# Fitting a minibinder to a KTSC domain-containing protein

Target, a KTSC domain-containing protein: MRTATFDYTEMAVVDSSFIDAVYYNTGTSELAVSMLNGDTHFYADVPARVFYDMVDGPSAGAAYNREVKDQYTNIAGGPVHEVQFVEHEVGVTKRFNVKAVVEFQQWFDAESAADAARQMEKYMAPNYGSVSITEVKEVG

Starting binder, 78 residues: SDDDDDDRRRRRVVVRLEAETSVNGNDEEARRLAREFQAAMREYRRLRRDGADPEAQRRVVDKIMRIMRELQEISERQ

At the site, a long binder strand pairs with the target strand running from R95 to A110 and also meets a second target strand, S132 to E138. Two binder helices lie against nearby target residues, including V98, V102, F104 and Y128.

Nothing here is measured in a laboratory: every structure and outcome is computed. All replacements are in the binder, and each mutant is compared with the parent, the best design so far.

## Along the binder's strand

After the R11→L replacement, does binding to the target go down?

Prediction: No, it is expected to go up. Binder R11 forms a salt bridge with target E138 and hydrogen bonds to the target backbone at A110 and E111. Leucine gives these up, keeps the backbone pairing with target F108, and reaches target A116 and V136. These nonpolar neighbours suggest that a hydrophobic side chain suits the spot better than a charged one. This mutant becomes the parent.

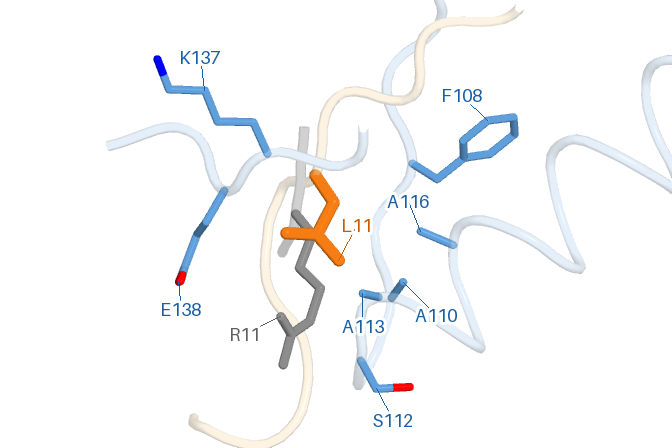
R11→L near target F108, A110, A116 and E138, with the old side chain gray, the new one orange and target residues blue. Dashes in these pictures mark polar contacts in a single prediction; the text goes by what most predictions agree on, which may be fewer bonds.

Is the mutant with V14→L and S22→T a stronger or weaker binder?

Prediction: Neither; computed binding is about equal. The side chain at binder position 14 trades target E103 and E135 for Q105. Binder T22 keeps a hydrogen bond to target N97, but rests against target R95 instead of hydrogen bonding to it. Both replacements are conservative, and the exchanges may simply balance. The parent stays.

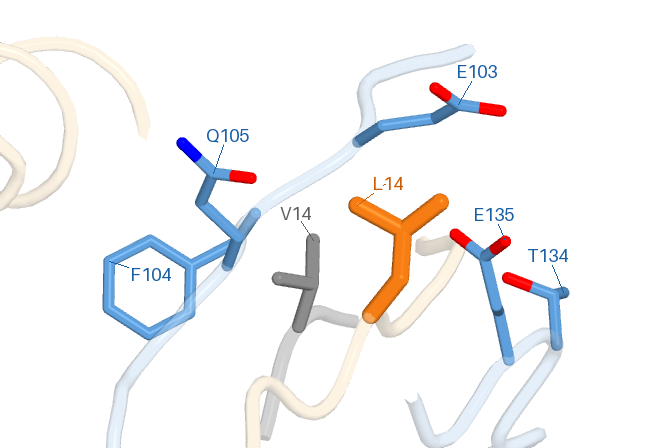
V14→L beside target E103, Q105, T134 and E135.

Does the mutant with R9→Y and S75→Q hold onto the target as well as the parent does?

Prediction: Yes, about as well in the model. Binder Y9 loses arginine's salt bridge to target E138, but lies against target E111 and preserves the backbone pairing with A110. Binder position 75 only grazes target R95 with either residue. The salt bridge therefore seems dispensable. Neither replacement is kept.

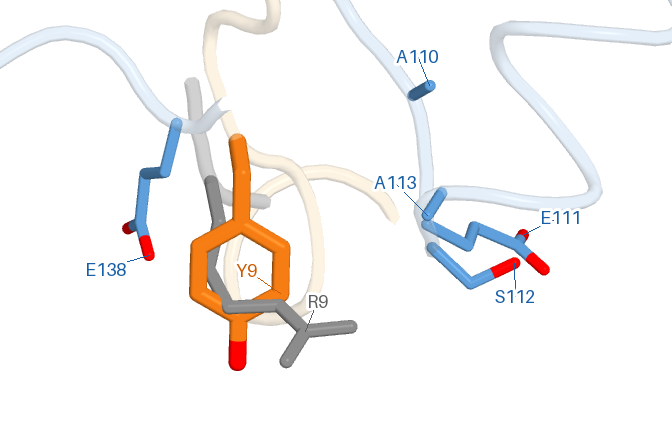
R9→Y beside target A110, E111 and E138.

How do R12→P and S22→T together alter the interaction with the target?

Prediction: The modelled interaction is enhanced. Binder R12 forms a salt bridge with target E135, but also sits near the like charge of target K137. Proline removes both, stays against target W107, and gains side-chain contact and a backbone hydrogen bond with target V139. Binder T22 behaves as before.

Proline has no backbone NH, yet its carbonyl can still accept a hydrogen bond, and relief of charge repulsion may help. It is the likelier contributor, since S22→T also appears in a neutral mutant, but it is not tested alone. Both replacements enter the parent.

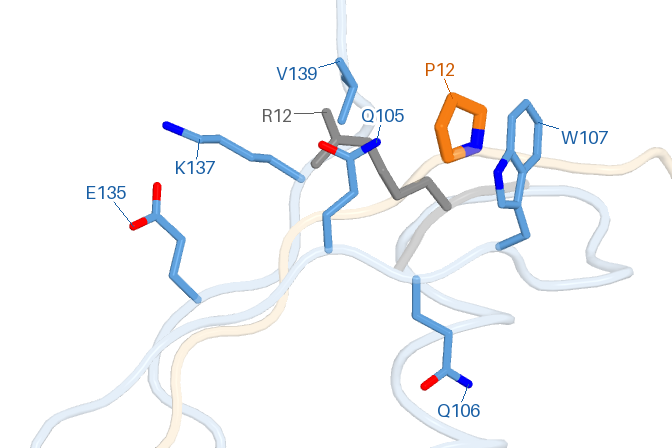
R12→P among target W107, E135, K137 and V139.

## The helices and the strand beside them

After the Y44→W and R45→L replacements, does binding go down?

Prediction: Yes, predicted binding falls sharply. In the binder's first helix, W44 keeps tyrosine's contact with target V102 and its hydrogen bond to the backbone of target E103. Binder L45 loses arginine's contact with target Y52 and only brushes target V13. The bulkier ring or the lost contact could be responsible, but these modest changes do not explain so large a drop. The parent stays.

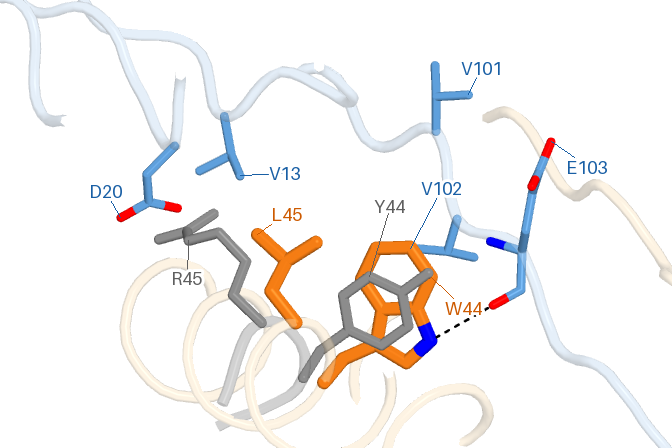
Y44→W and R45→L near target V13, V102 and E103, with the old binder laid onto the new pose.

Which word fits the binding of the mutant with E18→A and A30→S: stronger or weaker?

Prediction: Weaker, as computed. Binder E18 lies across target V101 and T134, one on each target strand. Alanine keeps the backbone bond to target S132 but loses both contacts, presumably because it is too short. Binder position 30 also loses its faint contact with target F96. Either loss could matter, and neither replacement is kept.

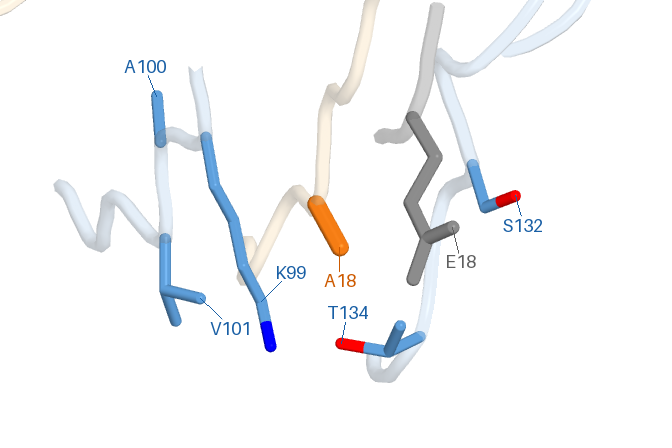
E18→A beside target V101, S132 and T134.

With N24→W and Q72→D, does the binder still hold on as well?

Prediction: No, it is expected to hold on less well. Binder W24 spreads over target T93, K94 and R95, a stretch that asparagine scarcely reaches. In the binder's second helix, D72 still hydrogen bonds to target S130 but lacks glutamine's close packing there. Binder L17 also loses target Y128. The added aromatic surface apparently does not offset the costs of this pair, so the parent stays.

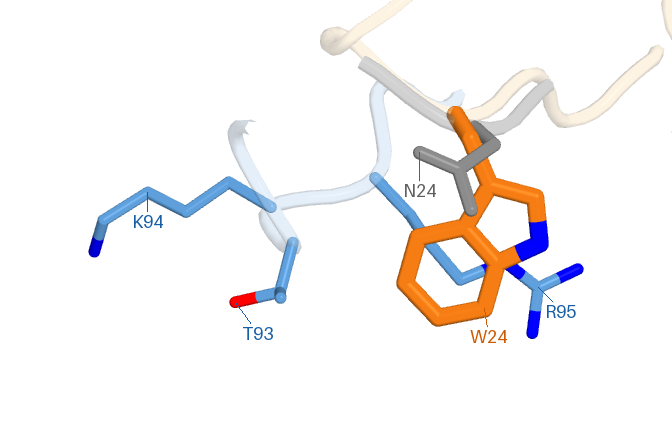
N24→W beside target T93, K94 and R95, with the old binder laid onto the new pose.

What do V61→M and M68→L do to the interaction?

Prediction: The computed interaction is greatly diminished. In the parent, binder V61 sits against target V102 and F104, and binder M68 against target V98 and K99. The mutant cannot be placed reliably on the target, so its contacts are unknown. Both new residues are hydrophobic, which suggests that shape matters at one or both positions. Neither is carried forward.

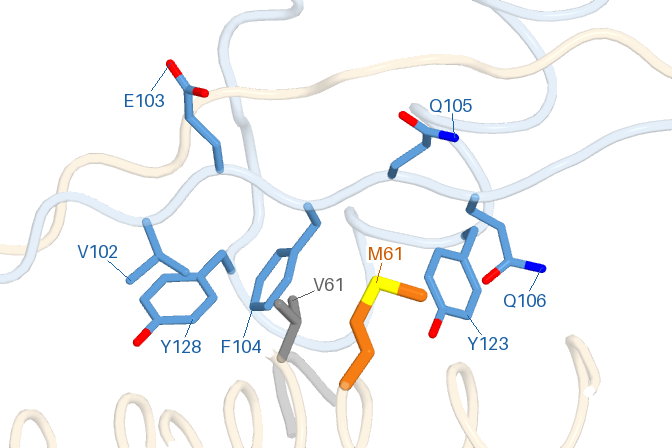
V61→M near target V102, F104, Y123 and Y128.

After the V23→M and R45→Y replacements, does binding go down?

Prediction: Yes, it is predicted to drop a long way. Binder M23 retains valine's backbone pairing and side-chain contact with target F96. Binder Y45 keeps target Y52 and adds target A48 and R49. Further off, binder P12 loses its backbone bond to target V139. Larger side chains may disturb the overall fit, though the local contacts offer no clear cause. The parent stays.

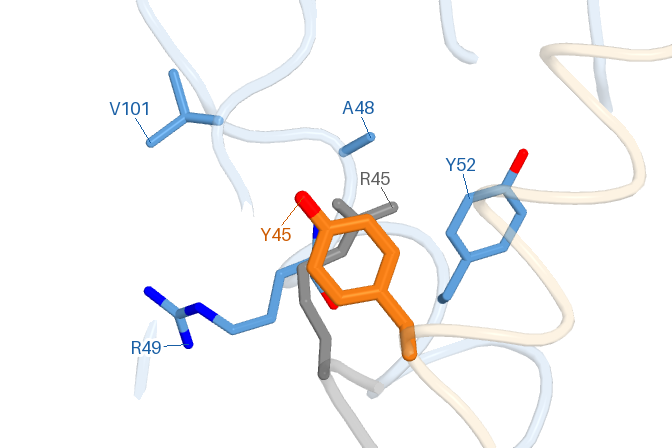
R45→Y beside target A48, R49 and Y52.

Is binding stronger or weaker with L11→R and Y44→W?

Prediction: Much weaker in the model. Binder R11 regains its salt bridge with target E138 and its hydrogen bonds to the target backbone, while binder W44 again meets target V102 and E103. The result fits the earlier preference for leucine at 11, but W44 also belongs to another poorly faring mutant, so the blame cannot be divided. Neither replacement is kept.

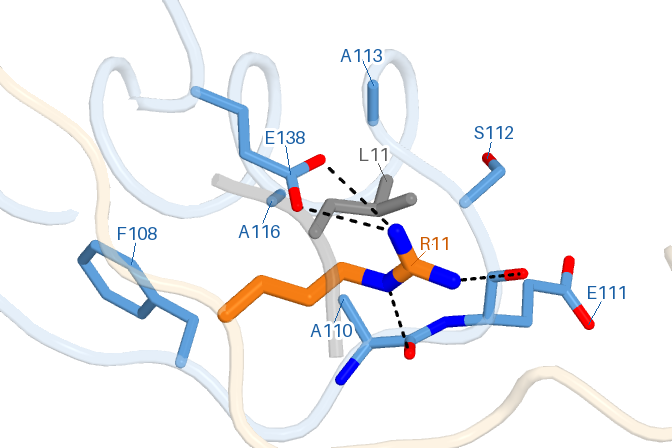
L11→R among target A110, E111, A116 and E138.

## The middle of the strand

Does the mutant with V14→L and V15→P hold onto the target as well as the parent does?

Prediction: No, its expected hold is far poorer. Binder V15 pairs with the backbone of target F104 and nestles among target F104, F108 and V136. No dependable bound structure emerges for the mutant. Proline is the likely cause, because its missing NH could interrupt strand pairing here, whereas V14→L is tolerated in an earlier mutant. The parent stays.

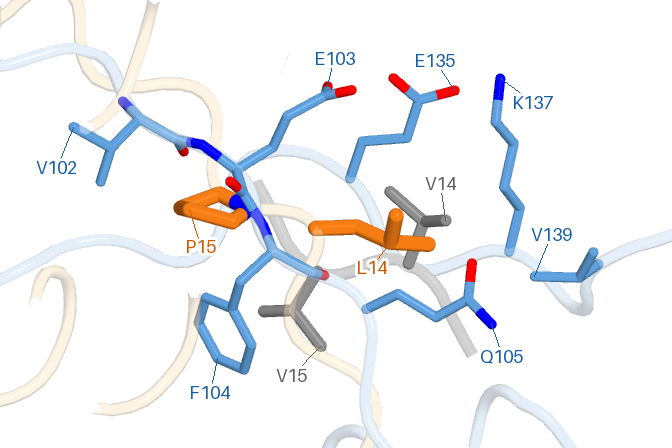
V15→P and V14→L near target E103, F104 and K137, with the mutant laid onto the parent's pose.

How do D5→G and L17→G alter the interaction?

Prediction: The modelled interaction is severely diminished. Binder L17 sits in a hydrophobic cluster of target F104, M124, Y128, V131 and I133. Glycine keeps only the backbone bond to target V102. Binder D5 has just a glancing contact with target E111 to lose, so the emptied cluster is the more plausible cause. Neither replacement is kept.

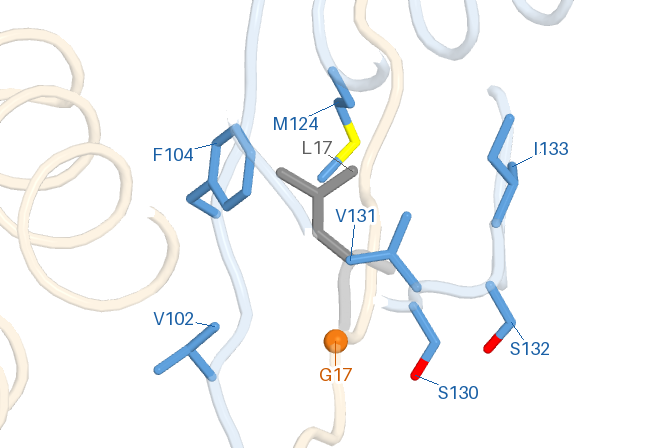
L17→G among target V102, F104, M124, V131 and I133.

After the V14→L and R48→K replacements, does binding go down?

Prediction: No, predicted binding goes up instead. Binder L14 keeps valine's contact with target E103 and its backbone bond to target K137, and now lays its side chain against K137 too. Binder K48 preserves the salt bridge to target E103. Leucine's longer reach may help, but V14→L brings no gain when paired with S22→T in an earlier parent, so lysine or the neighbouring binder P12 may matter. Both replacements enter the parent.

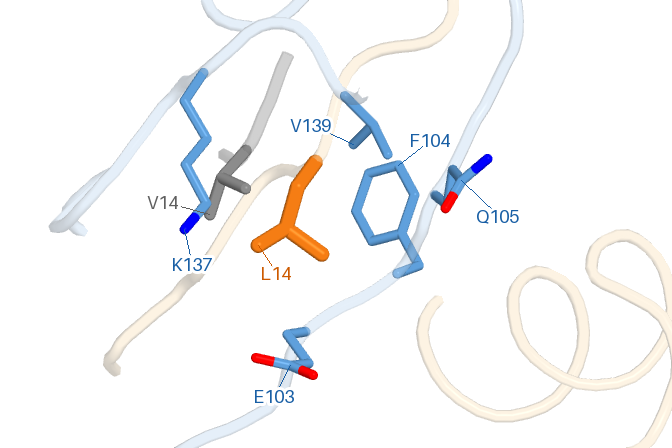
V14→L beside target E103, Q105 and K137.

Which describes binding with P12→R and L14→R: stronger or weaker?

Prediction: Far weaker, as computed. Both arginines form salt bridges with target E135. However, binder R12 gives up proline's contacts with target V139 and again approaches the positive target K137, while backbone pairing at binder position 14 shifts from target K137 to T134 and E135. Crowded charge and altered pairing may outweigh the new salt bridges. The parent stays.

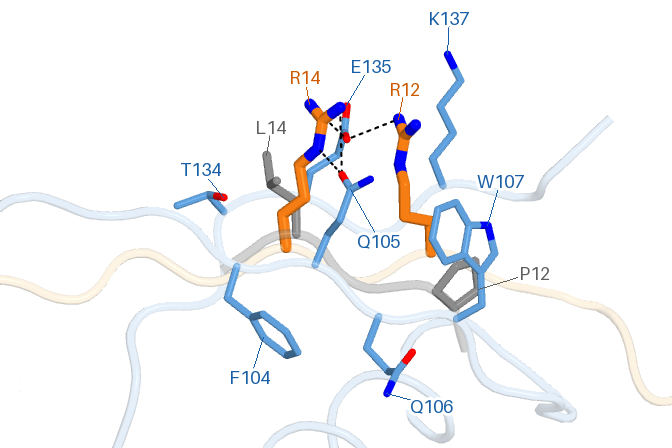
L14→R and P12→R near target Q105, E135 and K137, with the old binder laid onto the new pose.

## Around the target's Y128–V131 loop

With R8→D and M65→F, does the binder still hold on as well?

Prediction: No, it is expected to hold on much less well. Binder D8 loses arginine's contact with target A110 and adds negative charge near the acidic target D109 and E111. Binder F65 keeps target Y128 and V131 and also reaches A100 and V102. Repulsion or an awkwardly rigid ring could explain the drop, but this mutant cannot separate them. Neither replacement is kept.

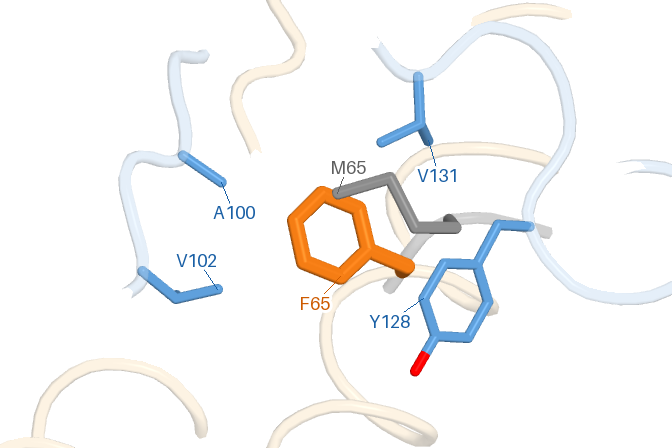
M65→F among target A100, V102, Y128 and V131.

What effect do E20→L and R35→A have on the interaction?

Prediction: The computed interaction is greatly diminished. Binder L20 stays against target K99 and gains a backbone bond to target S130, but loses glutamate's hydrogen bond to target N97. A polar, negative side chain plausibly suits that asparagine and lysine better. Binder position 35 has no lasting target contact either way, though it could influence the binder's own fold. The parent stays.

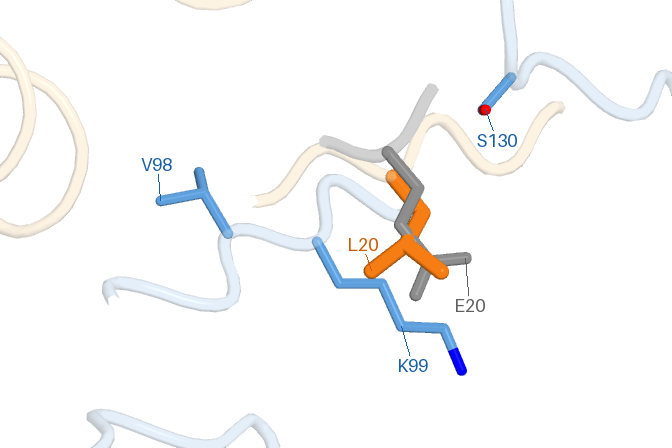
E20→L near target V98, K99 and S130, with the old binder laid onto the new pose.

## The whole interface

The best design carries R11→L, R12→P, V14→L, S22→T and R48→K. It is predicted to bind far better than the starting binder, and its interface is modelled with confidence.

Final binder: SDDDDDDRRRLPVLVRLEAETTVNGNDEEARRLAREFQAAMREYRRLKRDGADPEAQRRVVDKIMRIMRELQEISERQ

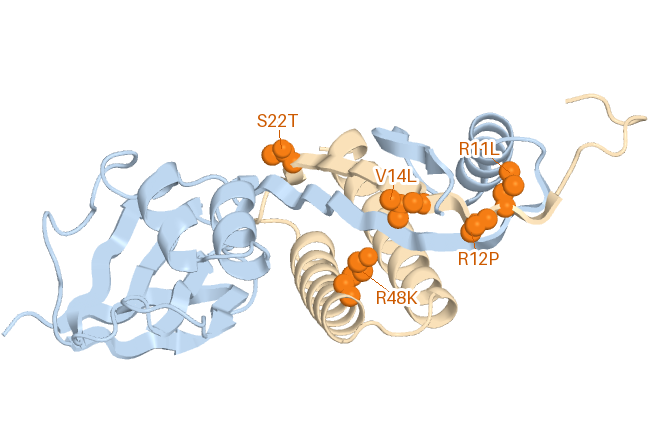
The final complex, with the target pale blue, the binder pale orange and the side chains that differ from the start as orange spheres.

The predictions favor a binder strand, from about position 9 to 23, whose backbone pairs with both target strands. Along it they favor leucine at 11, the only replacement tested alone, and designs with proline at 12 and leucine at 14. Binder V15 and L17 supply hydrophobic side chains around target F104, while binder E18 and E20 offer long polar ones near target K99 and N97. A small hydroxyl-bearing residue fits at 22.

On the binder's helices, the favored design keeps Y44 against target V102, a positive residue at 48 beside target E103, and nonpolar V61, M65 and M68 over target F104, Y128 and V98.

The predictions argue against binder proline at 15, glycine at 17, paired arginines at 12 and 14, loss of either strand glutamate, and bulkier residues at 44, 61 or 65, although each warning comes from double mutants. An extra salt bridge or a broader contact does not by itself promise better predicted binding to this target.